Nanobody recognition of a Streptomyces Gfo/Idh/MocA-like oxidoreductase N-terminal domain-containing protein

Target sequence: MTGNPNAPLRVALVGYGLAGSVFHAPLIAATEGLTLDTVVTSNEERRAQARAEFPGVRFAASPDELWPRADELDLIVIASPTRPTSDSRRPPSRPVCR

Starting nanobody: QVQLVESGGGSVQAGGSLRLSCAASGTTSSILSMGWFRQAPGKEREGVAALSTIGGITYYADSVKGRFTVSLDNAKNTVYLQMNSLKPEDTALYYCAAFNAIILRLVVTPPDAYWGQGTQVTVSA

Predicted structure:
């Protein structure tokens, strides 16, 4: 059962914002050989959305909660933008008062 | 995009050692895991060793545990594979891979992985 090399790989998705819910989660679910096991978000609206779209999906409030379950997972995907999300306020090379 | 350049392959007698290097260049800030995979003729590609770039967690295939060591030089974006006590069954084309995801098991290759062209390791009896 566990450890079967042909079994679907169990994916934890960190983040269920726009990138996670619109791109990453649907891509994981559509990919043969992958299954979305866990969504990492503390946001209750996002959890409700993910639960409705992927019945049976598990949750974690933060990435730190994944490590005790690492033997139940195969892959962690980070759905944050490559640009930092906090970088909507990134150090400006231009006047910020615009 | 990421380019991966492997080096350090070659021929060695059984019991010998080799050290593989894989230098990553390009948009490397998105890389969360790097690792080594190998493919012998007529066999499927298999994971050898990998690590996450966050937290330094390492994974090894059972067949290489205790003999191989993966390490990362973050400053140089270079992953290494130190291969000791080499056996003829370690003969393979060794590929470096980089992932925008943290892999937790060596059987995992995310669809958007970056791959090097491979470096040959040949271990003679």
């Amino acid at each position: 059962m566990t450890g079967n090399p042909n079994a679907p790989l169990r994916v934890a998705l960190v983040g269920y914002g726009l990138a996670g819910s619109v791109f990453h989660a649907p891509l994981i679910a559509a990919t043969e050989g992958l299954t979305l096991d866990t969504v990492v978000t503390s946001n209750e609206e996002r959890r409700a959305q993910a639960r409705a779209e992927f019945p049976g999906v598990r949750f974690a409030a933060s990435p730190d909660e994944l490590w005790p379950r690492a033997d139940e997972l195969d892959l962690i995907v980070i759905a944050s933008p490559t640009r930092p999300t906090s970088d909507s306020r990134r150090p400006p090379s231009r006047p910020v008062c615009r | 995009q990421v380019q991966l350049v492997e080096s350090g392959g070659g021929s060695v007698q059984a019991g010998g050692s080799l050290r593989l290097s894989c230098a990553a260049s390009g948009t490397t800030s998105s890389i969360l895991s790097m690792g080594w995979f190998r493919q012998a003729p007529g066999k499927e590609r298999e994971g050898v060793a990998a690590l996450s770039t966050i937290g330094g967690i390492t994974y090894y295939a059972d067949s290489v545990k205790g003999r191989f060591t993966v390490s990362l030089d973050n400053a140089k974006n270079t992953v290494y594979l130190q291969m000791n006590s080499l056996k003829p069954e370690d003969t393979a084309l060794y590929y470096c891979a980089a992932f925008n995801a943290i892999i937790l098991r060596l059987v995992v290759t995310p669809p958007d992985a970056y791959w090097g062209q491979g470096t040959q390791v040949t271990v003679s009896a």

The target site comprises strand residues L9 and L75 to I78, loop residues L73 and D74, and helical W67 and A70. The binder's CDR3 loop lies along the strand, with CDR1 near I78 and CDR2 near W67. Numbering is sequential along each chain, not by an antibody scheme. All structures and binding effects here are predicted; none is measured.

Each round's replacements are made in the current lead, initially the starting nanobody, and compared with it.

Round 1. V107→D replaces a CDR3 valine with no steady target contact. The binder is predicted to hold on more tightly, and the variant becomes the current lead. The aspartate makes no steady contact either; the pose shifts, and binder A101 leaves target V77. Contacts do not explain the gain.

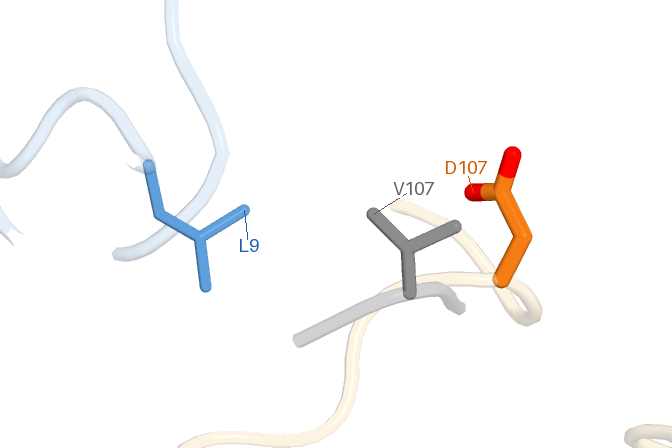
V107→D near target L9, with the old side chain gray, the new one orange and target residues blue. Dashes in these pictures mark polar contacts in a single prediction; the discussion ignores those that don't recur across predictions.

Round 2. I103→V shortens a CDR3 side chain resting on target L75. This is computed to weaken binding and is dropped. Valine still meets L75 in a shifted pose, but with one carbon fewer it may cover the leucine less well.

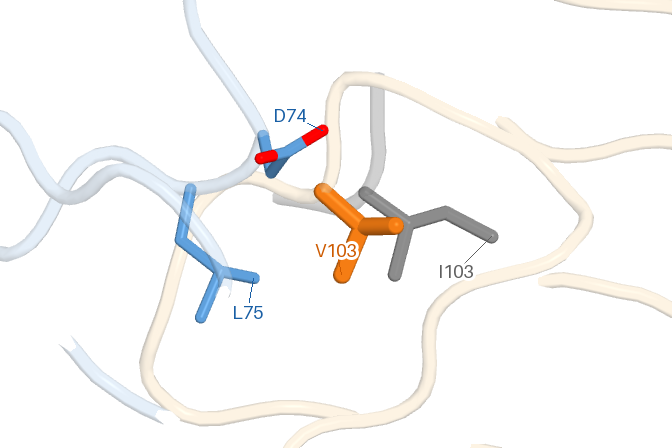
I103→V beside target D74 and L75.

Round 3. I57→P/A101→V alters a CDR2 residue now without steady contact and a CDR3 alanine lying against target L75. The variant shows far better predicted binding and becomes the current lead. As the pose shifts, P57 settles against target W67, V101 grazes target L75, I76 and V77, and binder P110 leaves L75. Proline may stiffen the loop while offering its ring to the tryptophan, but neither replacement can be credited alone.

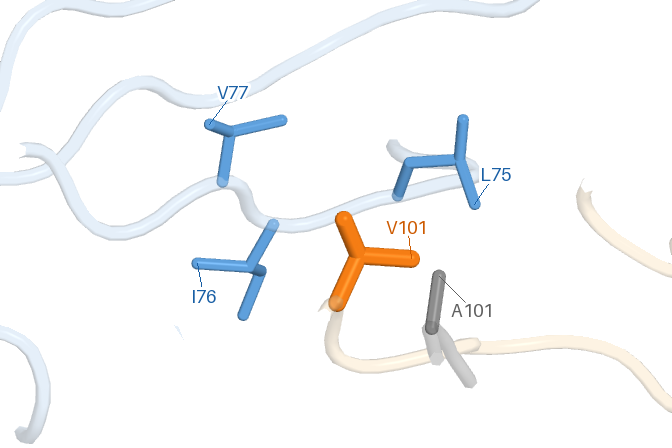
A101→V beside target L75, I76 and V77.

Round 4. L104→I changes a CDR3 leucine that touches target L73, D74 and I76 and forms a backbone hydrogen bond with D74. Interaction is expected to be strongly disfavoured, and the current lead stands. No reliable pose emerges. The two residues are isomers, which suggests that shape matters here beyond hydrophobicity.

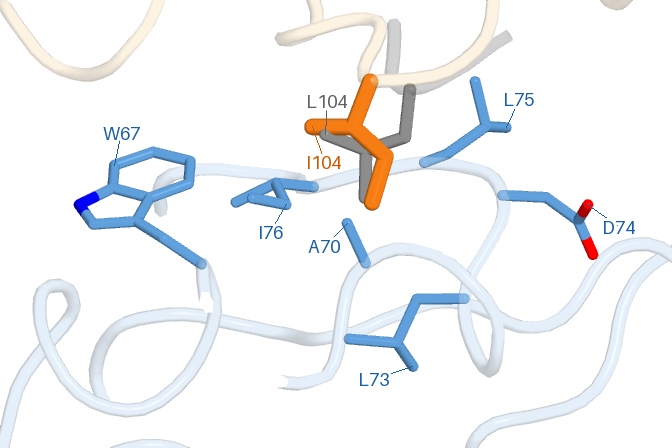
L104→I with target W67, A70 and L73 to I76.

Round 5. G55→K/T58→L replaces a CDR2 glycine that brushes target W67 and a threonine with no steady contact. The modelled hold is far looser, and both are discarded. In a shifted pose, K55 lies against W67 and forms a salt bridge with target D64, while L58 finds no partner. Losing glycine's backbone freedom may outweigh the new contacts, though L58 could also be responsible.

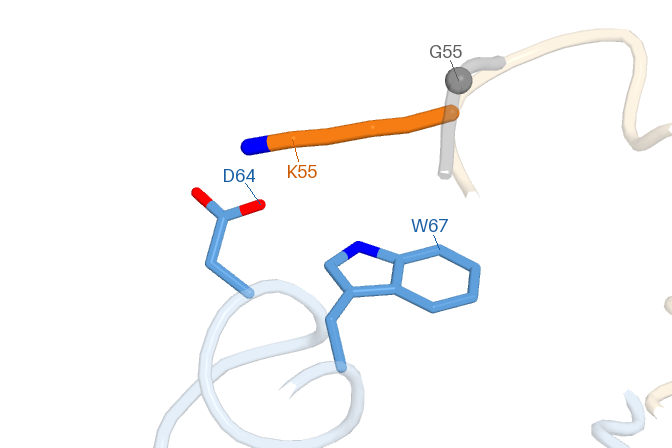
G55→K with target D64 and W67, the old binder laid onto the new pose.

Round 6. L104→V shortens the leucine that meets target L73, D74 and I76. This is predicted to weaken binding greatly and is dropped. Valine keeps those neighbours and adds target A70, and binder I102 and V108 gain contacts, but the pose shifts and the backbone hydrogen bond to D74 disappears. Both valine and isoleucine branch next to the backbone, which may prevent the close approach that leucine allows.

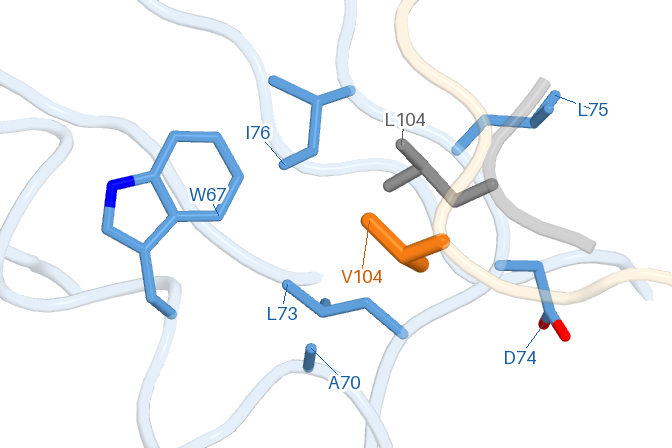
L104→V with target W67, A70 and L73 to I76.

Round 7. L32→F replaces the CDR1 leucine that rests on target I78. The variant shows better computed binding and becomes the current lead. Phenylalanine keeps that contact, and binder V101 now sits against target V77. The broad ring probably covers the hydrophobic I78 more fully.

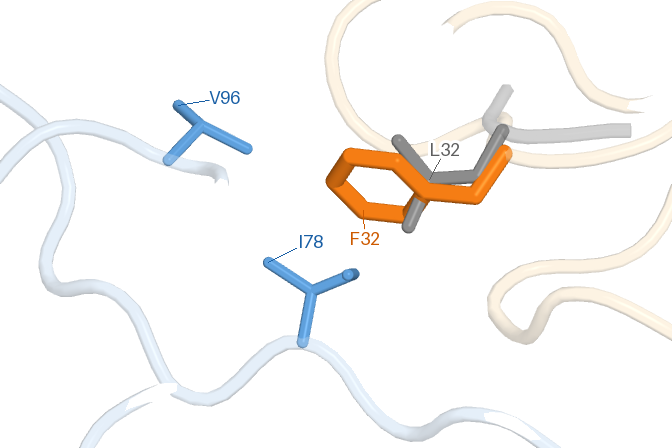
L32→F with target I78 and V96.

Round 8. F32→I/G55→Y changes the ring on target I78 and the glycine grazing target W67. Interaction is predicted to be disfavoured, so neither is kept. I32 only skims I78, while Y55 meets target P63 and W67. The pose shifts, binder I54 moves from W67 to I78, and P110 regains target L75. Thinner packing at 32 or a disturbed CDR2 could account for the loss.

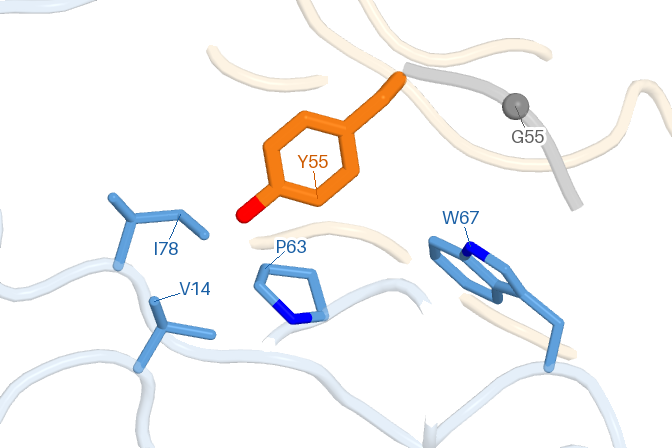
G55→Y with target V14, P63, W67 and I78.

Round 9. G55→A/V101→A alters the glycine by target W67 and the valine on target V77. The binder is expected to hold on far more loosely, and the current lead stands. A55 has no steady contact, and A101 only brushes the strand. In the shifted pose, binder I103 and P110 settle on target L75, but I54 leaves W67 and I102 loses its packing on target I76. Both loops appear to be unseated, and either replacement could be the cause.

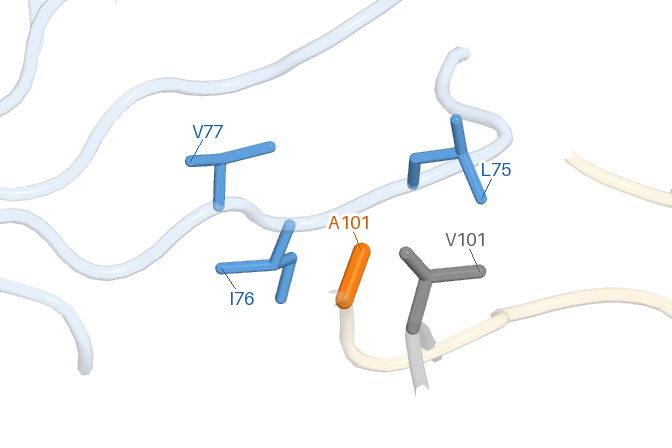
V101→A beside target L75, I76 and V77.

Round 10. I103→L/D107→G changes an isoleucine now lightly touching target D74 and L75, and the aspartate without steady contact. The pair is computed to weaken binding and is dropped. L103 grazes only D74, and G107 has no partner. Binder L104 gains target A70 and L75, but R105 loses its packing on D74. CDR3 may be seated less well, through either change.

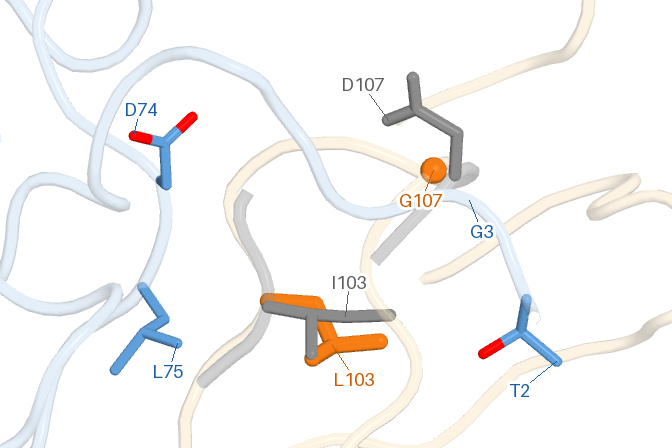
I103→L/D107→G with target T2, G3, D74 and L75.

Round 11. G56→N replaces a second CDR2 glycine that brushes target W67. The variant shows far poorer predicted binding and is discarded. Asparagine makes no steady contact, the pose shifts, and binder I54 loses W67. Glycine probably permits the turn that presents I54 to the tryptophan.

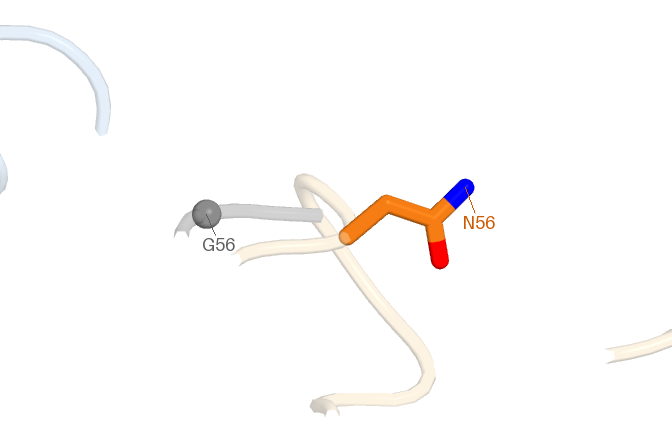
G56→N, the old binder laid onto the new pose, with no target residue close enough to draw.

Round 12. F32→W enlarges the ring on target I78. Interaction is expected to be about the same, and the current lead keeps F32. Tryptophan still rests on I78 in a shifted pose, so phenylalanine may already cover the useful surface.

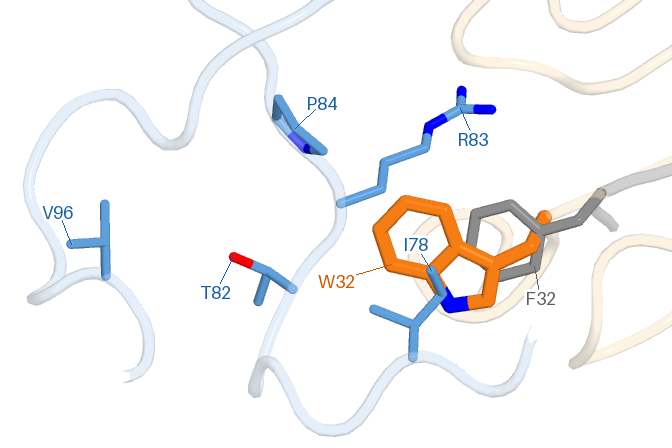
F32→W with target I78, T82, R83, P84 and V96.

Round 13. V108→K replaces a CDR3 valine lying against target L9 and L75. The modelled hold is looser, and valine stays. Lysine keeps L9 and hydrogen-bonds to the backbone of target A7, but loses L75, which binder L104 picks up as the pose shifts. A compact nonpolar side chain seems to suit the two leucines better than a long charged one.

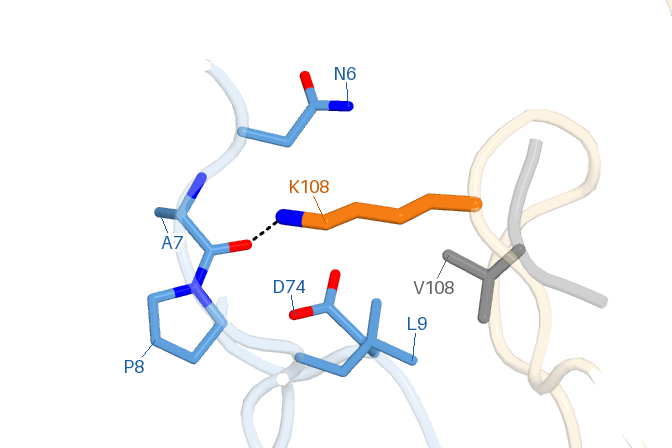
V108→K with target N6 to L9 and D74, the old binder laid onto the new pose.

Round 14. F32→L/R105→L changes the ring on target I78 and the CDR3 arginine that packs against target D74 and forms a salt bridge with it. The pair is predicted to weaken binding greatly and is dropped. Each leucine keeps its neighbour and binder I103 gains target L75, but the pose shifts and the salt bridge is gone. Losing the charge pair and reversing round 7 may both contribute.

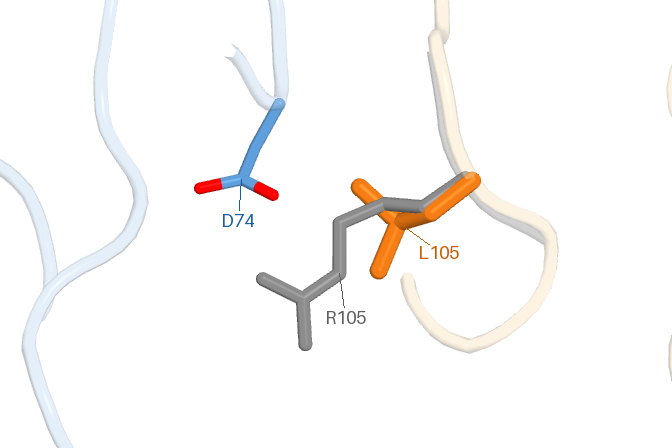
R105→L beside target D74, the old binder laid onto the new pose.

Round 15. I54→V/G55→P alters a CDR2 isoleucine packed against target W67 and the glycine grazing it. The variant shows far poorer computed binding and is discarded. In a shifted pose, V54 merely brushes target R83, P55 skims W67, and binder L104 gains target L75. A shorter side chain or a constrained backbone could each undo the packing on W67.

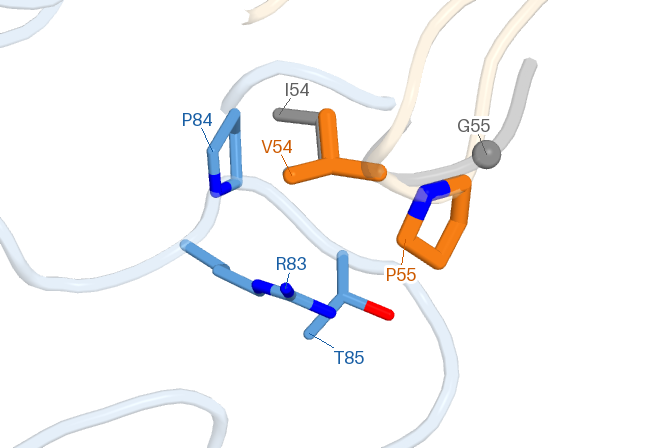
I54→V/G55→P with target R83, P84 and T85, the old binder laid onto the new pose.

Round 16. D107→I replaces the CDR3 aspartate that has no steady target contact. Interaction is predicted to be disfavoured, and aspartate stays. Isoleucine finds no partner either. Together with round 1, this suggests an exposed position where charge suits better than a nonpolar group, although contacts cannot confirm it.

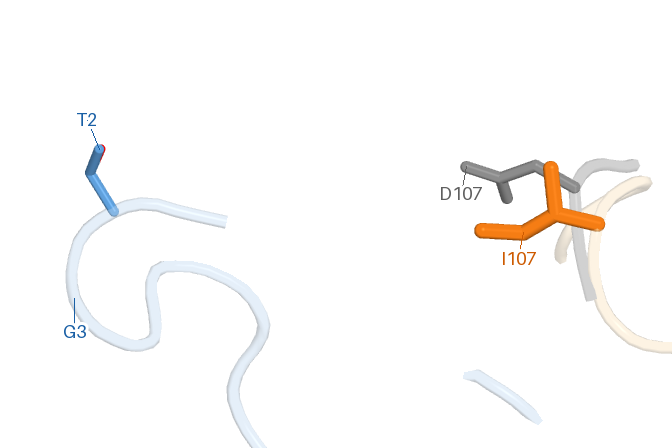
D107→I near target T2 and G3.

Round 17. R105→L alone replaces the arginine paired with target D74. The binder is expected to hold on more loosely, and arginine stays. Leucine still touches D74 but cannot complement its charge, which points to the salt bridge as useful. The larger loss in round 14 suggests that F32→L added to the cost.

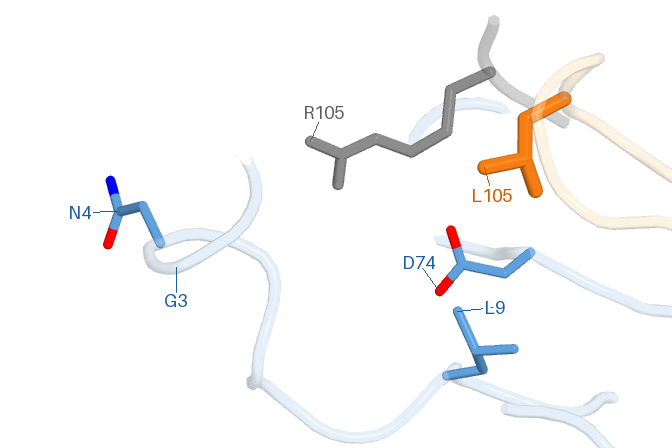
R105→L with target G3, N4, L9 and D74.

The best design is the lead from round 7, carrying L32→F/I57→P/A101→V/V107→D. Its predicted binding is far better than the starting nanobody's, and its interface is modelled with confidence.

Final nanobody: QVQLVESGGGSVQAGGSLRLSCAASGTTSSIFSMGWFRQAPGKEREGVAALSTIGGPTYYADSVKGRFTVSLDNAKNTVYLQMNSLKPEDTALYYCAAFNVIILRLDVTPPDAYWGQGTQVTVSA

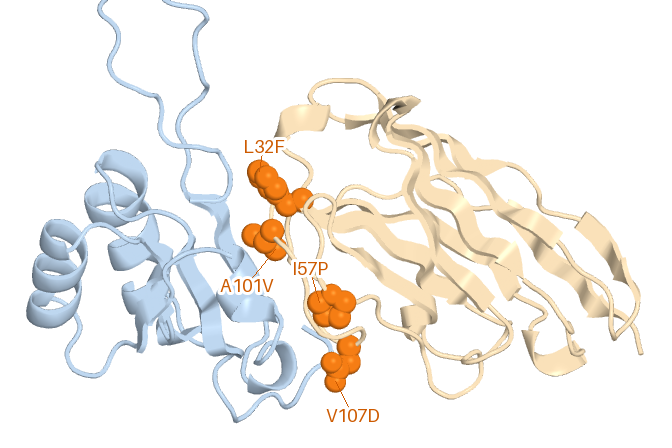
The final complex, target pale blue and binder pale orange, with side chains that differ from the start as orange spheres.

The predictions favour a binder whose CDR3 pairs with the target strand, through backbone hydrogen bonds from I102 to target I76 and from L104 to target D74. Position 104 calls for leucine rather than isoleucine or valine. Around it, the models favour nonpolar V101 on target V77, isoleucine at 103, compact V108 on target L9 and L75, and positively charged R105 against target D74. Aspartate is preferred at 107, despite making no steady contact.

Target I78 is best met by an aromatic ring at binder position 32, with phenylalanine sufficient. Target W67 is covered by binder I54 and P57, with G55 and G56 between them, although the evidence for positions 54, 55, 57 and 101 comes from paired replacements. The predictions argue against replacing those glycines, putting lysine at 108, removing the salt bridge, or accepting new contacts at the expense of backbone pairing.